Mutating a nanobody against an archaeal ACB domain-containing protein

The target was an ACB domain-containing protein from Archaea: MTRDSFTDAKQKVEELYKRMDNKTIRKVYAYYKQATEGDISGKRPSALRFRDRVKFDAWSSISGMSKEDAEAAYIELVSNLDLSAEEVSCDTRESEARLE

The starting nanobody, numbered sequentially along its chain, was: QLQLQESGPGLVKPSETLSLTCTVSGGSVSNDDYEWGWIRQPPGKGLEWIGHIDYDEITFYNPSLENRVTISVDTSKNQFSLKLSSVTAADTAVYYCARSPPGRPFPVVGNVDYRGQGTLVTVSS

A model of the two together, with the target as the first chain:
């Protein structure tokens, strides 16, 4: 069981989210939700809700991945995050780094 | 009307990088209703999802391949590409480029919206 590794990855995301670009945040979000909740349900947000729509579509696009595979992908993605000072310019994304 | 055409070398040496391009006609890689991806079928095996890229250029990769795959889009040429590094004989397969909306997700490989004809790539020394 990779539960401890998954918990460690979640903690690392909380420490690093200010340094992640928006596309990385959405990818982290999709794997996390697939791992914890499985396939997405609900209606696709309208185009006017672009930030919500891209998160929805990211999670929807990986429906069919098992929770175990999504967990492994999340852990691997987070472990390969080599975020450095050069990515700090993305501080304005802190409100978007939440795991929901 | 929509056509997806795979192109690239049919023979790749072990340890090198497999590189394929999909040329899209009759549609646009920038269309925000669709995602673009790669699927393969090794000899005698079922279809396997490699990865896909969405209209916002977010990439998702099969975990079994995750550290060797790169998918990118060239909107000026209306193309998207696959690079698979460090190939071995196990990477010999027919490779298909494909299009699908998010509701027909690539990990459910048999349910993608549209798939090219495929191109055989053989990894051999």

Nothing was measured in an assay; all structures and effects on binding were a model's predictions.

The first trial combined D32E in the binder's CDR1 with G103L in CDR3. D32 had a backbone hydrogen bond with target R44, and G103 grazed target S60. Computationally, the variant bound unfavorably compared with its parent, the starting design. It could not be placed reliably on the target, so the cause was unclear.

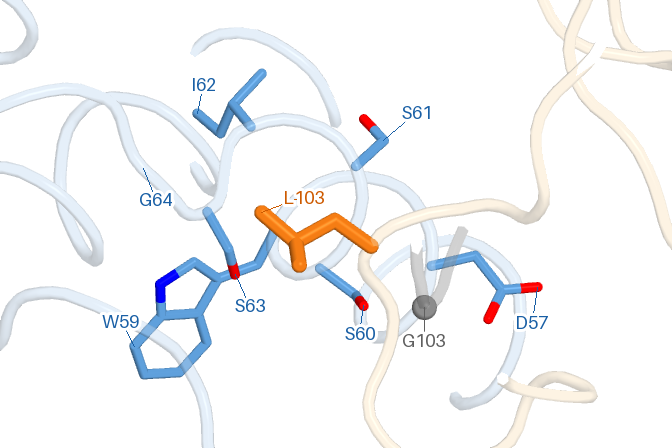
G103L overlaid on the parent's pose near target S60 and S61, with the old side chain gray, the new one orange and target residues blue. Here and below, any dashes link polar atoms that lie close in one sampled model; the discussion ignores those that don't recur across predictions.

The second trial made F60V, G103A and P105L. In CDR2, F60 lay against target K27, A30, Y31, A58 and I62; in CDR3, G103 skirted target S60 and P105 rested on target S61 and S63. Binding was predicted to deteriorate. No dependable pose emerged, but valine may have been too small to cover the helical surface beneath the phenyl ring.

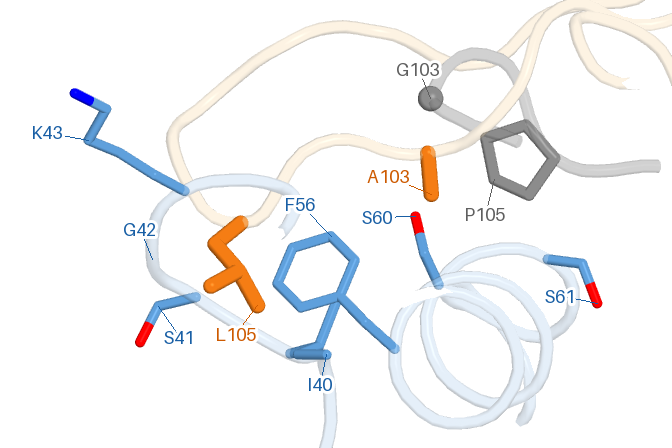
P105L and G103A on the parent's pose, near target I40, F56, S60 and S61.

Next came Y55T, P102Y and G103A. Binder Y55 hydrogen-bonded to target D57, while binder P102 leaned on that aspartate and had a backbone hydrogen bond with target S60, beside binder G103. The modelled effect was to reduce binding. With the pose uncertain, no single mutation could be blamed.

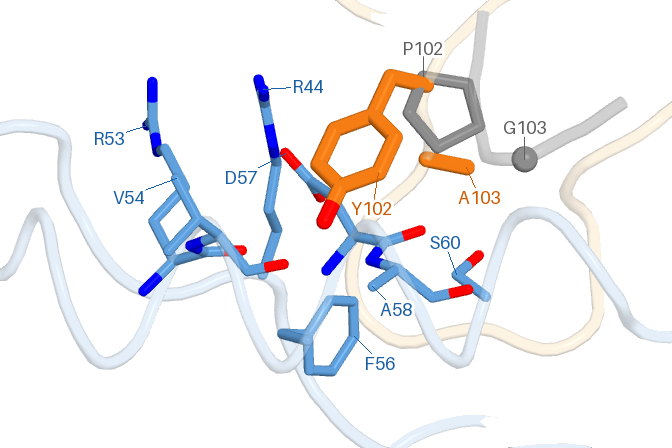
P102Y and G103A on the parent's pose, near target R44, D57 and S60.

The fourth trial paired I58V with P102R. Binder I58 touched target K23, R26 and K27, and P102 met target D57 and S60. When assessed in the model, the variant outperformed the parent and replaced it. V58 kept the lysine contacts, and R102 lay against target R44 and D57. Binder H52 and N67 gained hydrogen bonds to target S61 and E76, respectively, while CDR1 lost its bonds to target R44. The nearby aspartate may have offset repulsion between the arginines, but neither mutation was tested alone.

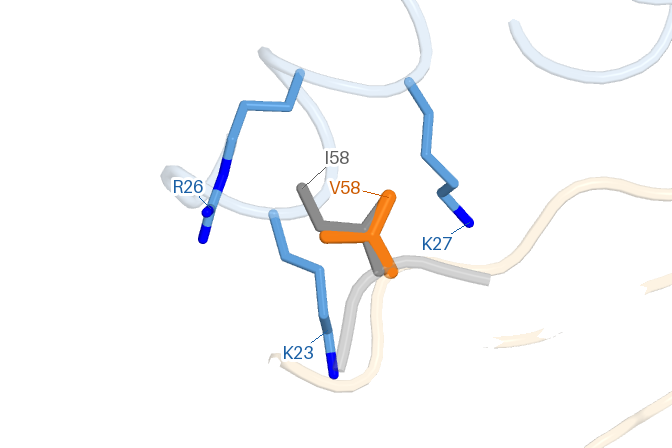
I58V beside target K23, R26 and K27.

Y55W, V58W and T59D followed, all in CDR2. Y55 hydrogen-bonded to target D57, V58 touched target K23 and K27, and T59 hydrogen-bonded to the latter lysine. In short, these mutations pushed predicted binding sharply downward. The pose was unresolved, though the tryptophans may have crowded the target's helices.

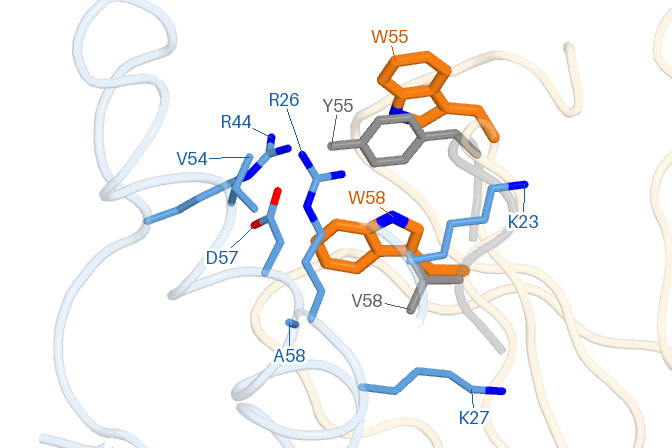
V58W and Y55W with target K23, R26, K27 and D57.

The sixth trial introduced E57Y and V108Y. Binder E57 only brushed target K23, as V108 did target S63 and G64. In the computation, this variant bound far less favorably than the parent and had no reliable pose. Such light original contacts did not explain the loss.

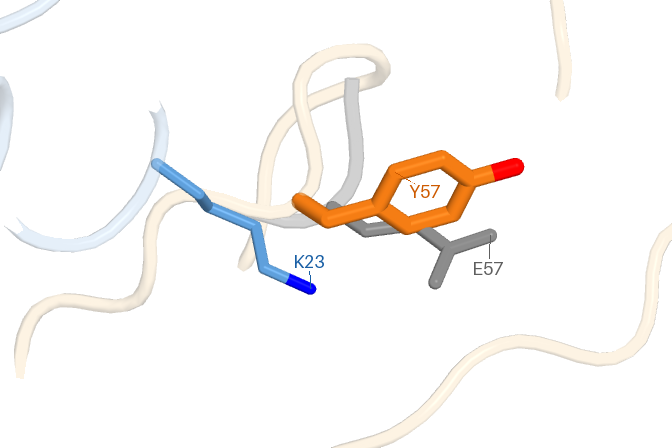
E57Y on the parent's pose, beside target K23.

The seventh trial joined D56V to T59D. Binder D56 formed a salt bridge with target R26, and T59 a hydrogen bond with target K27. Binding was expected to improve, and this variant became the parent. V56 settled against target F50 and V54, D59 formed salt bridges with target K23 and K27, and CDR1 regained its bonds to target R44 and added a salt bridge to target R53. Matching a nonpolar side chain to a nonpolar patch and an acid to lysines plausibly helped. The fifth trial's loss now seemed more attributable to its tryptophans.

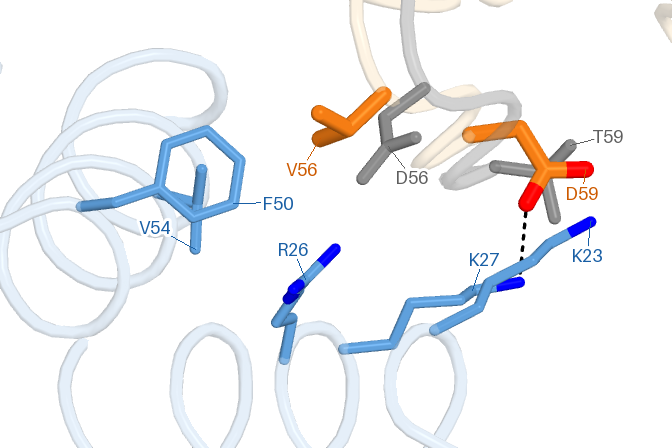
D56V and T59D with target K23, K27, F50 and V54.

Y55L and D59E were tried next. Binder Y55 contacted target V54 and D57, and D59 bridged target K23 and K27. The predicted consequence was a large reduction in binding, without a trustworthy pose. Glutamate's extra length may have misplaced the charge, although losing the ring at position 55 could also have mattered.

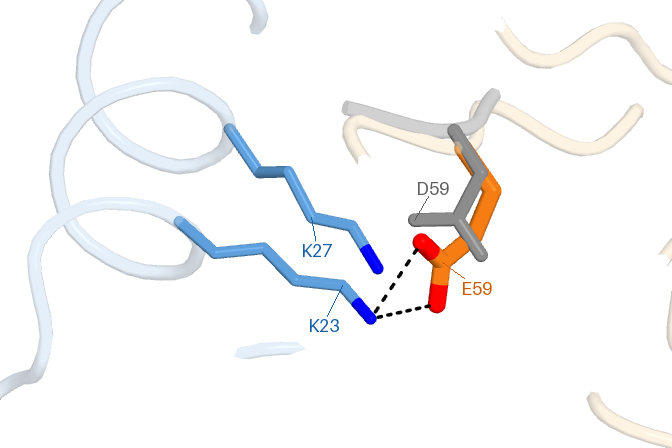
D59E beside target K23 and K27.

The ninth trial made V56I, D59P and Y61D. Binder V56 sat on target F50 and V54, D59 paired with the target lysines, and Y61 lightly touched target K27 and Y31. On computational assessment, the variant fell far short of the parent. Its placement was uncertain, but proline, lacking both a charge and a backbone NH, probably could not replace the aspartate's bonds.

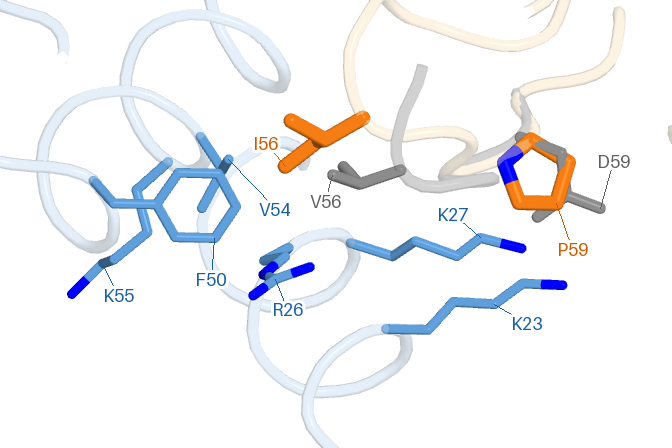
V56I and D59P on the parent's pose, near target K23, K27, F50 and V54.

The tenth trial combined Y55H, F60Y and R102E. Binder Y55 contacted target V54 and D57, F60 covered the patch around target A30 and A58, and R102 formed a salt bridge with target D57 close to target R44. Overall, the mutations moved predicted binding downward. H55 kept a hydrogen bond to target D57, but Y60 lost the alanine contacts, perhaps because its hydroxyl suited them poorly. E102 paired with target R44, which CDR1 released, and approached target D57, apparently trading one repulsion for another.

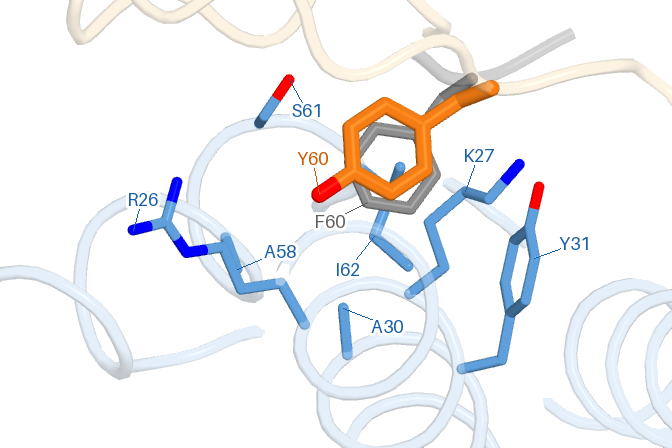
F60Y among target K27, A30, Y31, A58 and I62.

Y55N and V58W came next. Binder Y55 lay on target V54 and D57, and V58 on target R26. Computationally, the variant compared very unfavorably with the parent and lacked a settled pose. Both variants containing V58W had fared badly, suggesting limited room there, though each also changed position 55.

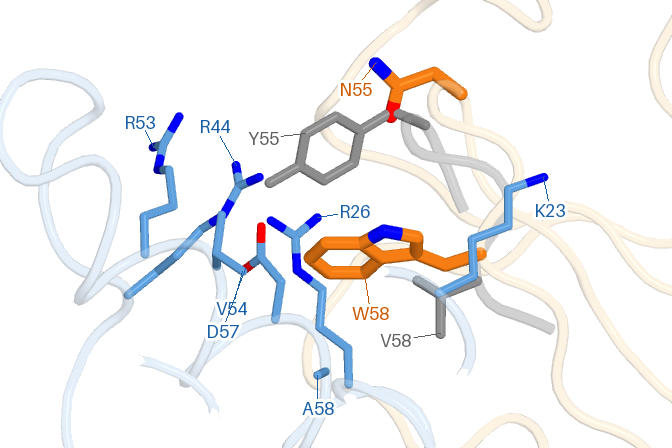
V58W and Y55N with target K23, R26, V54 and D57.

The twelfth trial made Y55R, V56Y and P107Y. Binder Y55 touched target V54 and D57, V56 touched target F50 and V54, and P107 touched target I62. Binding was predicted to worsen. Y56 kept the nonpolar contacts and hydrogen-bonded to target D57, while Y107 lay on target G64 and M65. R55, however, came near target R44, and CDR1 lost its bonds to target R44 and R53, so charge repulsion may have contributed.

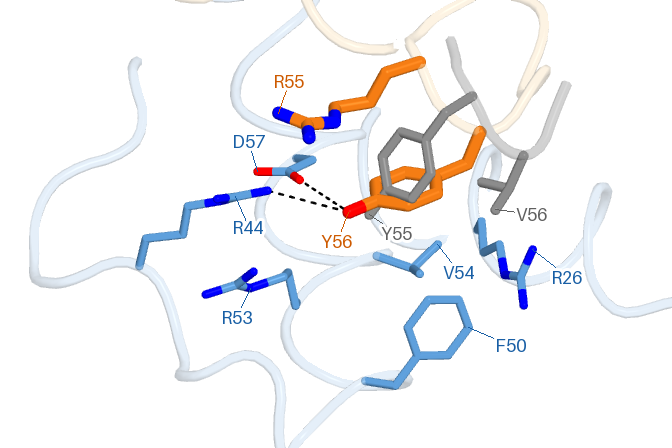
V56Y and Y55R with target R44, F50, V54 and D57.

D32E, Y55H and F106P were then combined. Binder D32 bonded to target R44 and R53, Y55 contacted target V54 and D57, and F106 grazed target S61. Their computed effect was to improve binding, and the variant became the parent. In a shifted pose, E32 kept only the backbone hydrogen bond with target R44, H55 had no consistent partner, and P106 brushed target S63. Binder F60 gained contact with target S61, while V56 left its nonpolar patch. These contacts did not readily explain the gain; proline may have stiffened CDR3 usefully.

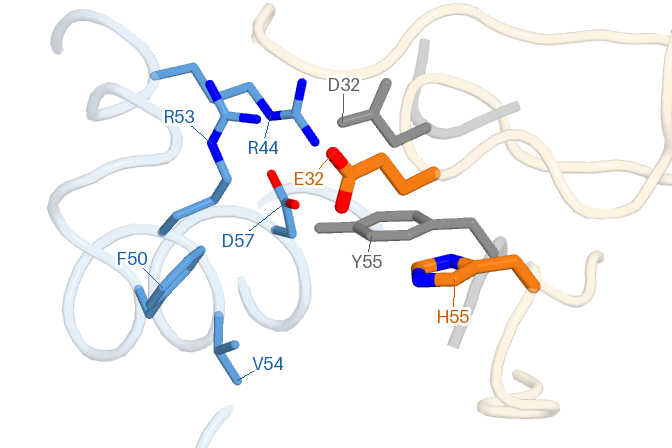
D32E and Y55H with target R44, R53, V54 and D57.

The fourteenth trial made D33S, F60T and G103P. Binder D33 formed a salt bridge with target R44, F60 covered target K27, A30, Y31, S61 and I62, and G103 skimmed target R44 and F56. As modelled, the variant greatly underperformed the parent and could not be positioned with confidence. Losing the charge, the ring or glycine's flexibility could each have been responsible.

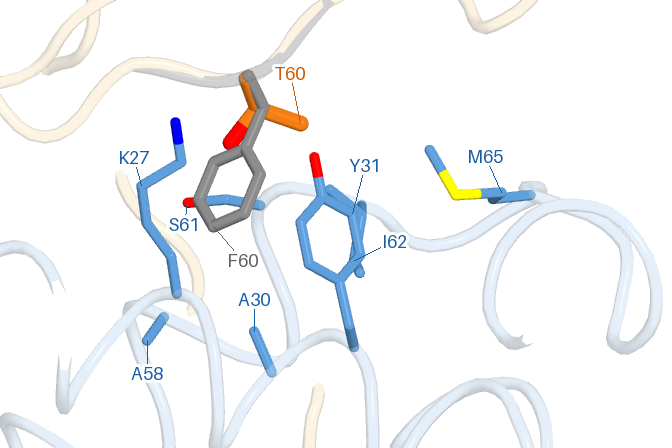
F60T on the parent's pose, among target K27, A30, Y31 and I62.

E32R and G103H followed. Binder E32 had a backbone hydrogen bond with target R44, and G103 lay at the edge of target R44 and F56. The pair drove predicted binding steeply downward, leaving no reliable pose. An arginine may have been unwelcome near the target's arginines, or histidine too bulky for the loop.

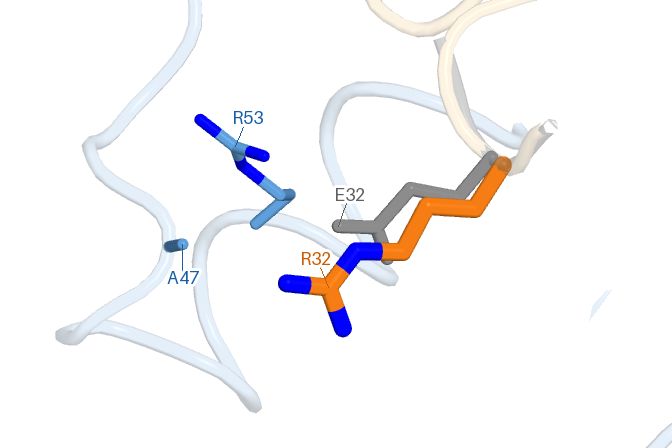
E32R on the parent's pose, near target A47 and R53.

The sixteenth trial combined E35D, G103F and R104H. Binder E35 hydrogen-bonded to target S61, G103 grazed target R44 and F56, and R104 had no regular partner. Computationally, the variant bound much less favorably than the parent, with its pose undetermined. Aspartate may have been too short to reach the serine, although replacing G103 was again a possible cause.

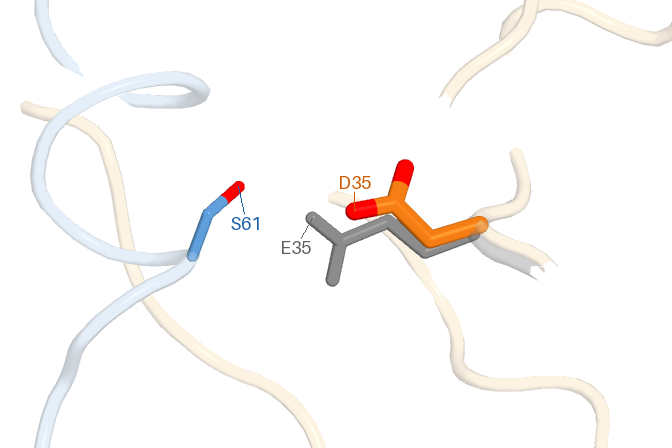
E35D on the parent's pose, beside target S61.

The best design came from the thirteenth trial and carried D32E, Y55H, D56V, I58V, T59D, P102R and F106P. It had a confidently modelled interface and was predicted to bind far better than the starting nanobody: QLQLQESGPGLVKPSETLSLTCTVSGGSVSNEDYEWGWIRQPPGKGLEWIGHIDHVEVDFYNPSLENRVTISVDTSKNQFSLKLSSVTAADTAVYYCARSPRGRPPPVVGNVDYRGQGTLVTVSS

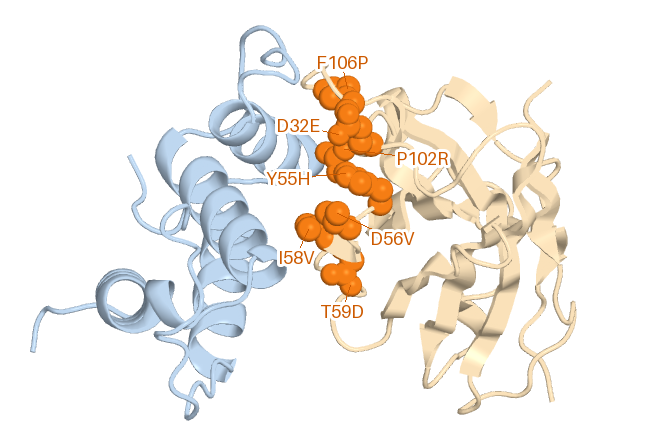
The final complex, with the target pale blue, the binder pale orange and side chains that differ from the start as orange spheres.

The predictions favored a binder with acids facing the target's basic residues: aspartate at 59 for target K23 and K27, and an acidic CDR1 with D33 against target R44. Beside the lysine site, they favored a compact valine at 58 and phenylalanine at 60, spread over target A30, Y31 and I62. Binder E35 and H52 supplied hydrogen bonds to target S61, and arginine at 102 reached target D57 and S61 despite the like charge of target R44. Small nonpolar binder residues completed the interface, with P63 on target M65, P105 on target I40 and V108 on target I62.

The predictions disfavored variants with tryptophan at binder position 58, glutamate or proline at 59, arginine at 32 or 55, or any tested replacement of F60 or G103. Because mutations always came in groups, each of these preferences remained an inference.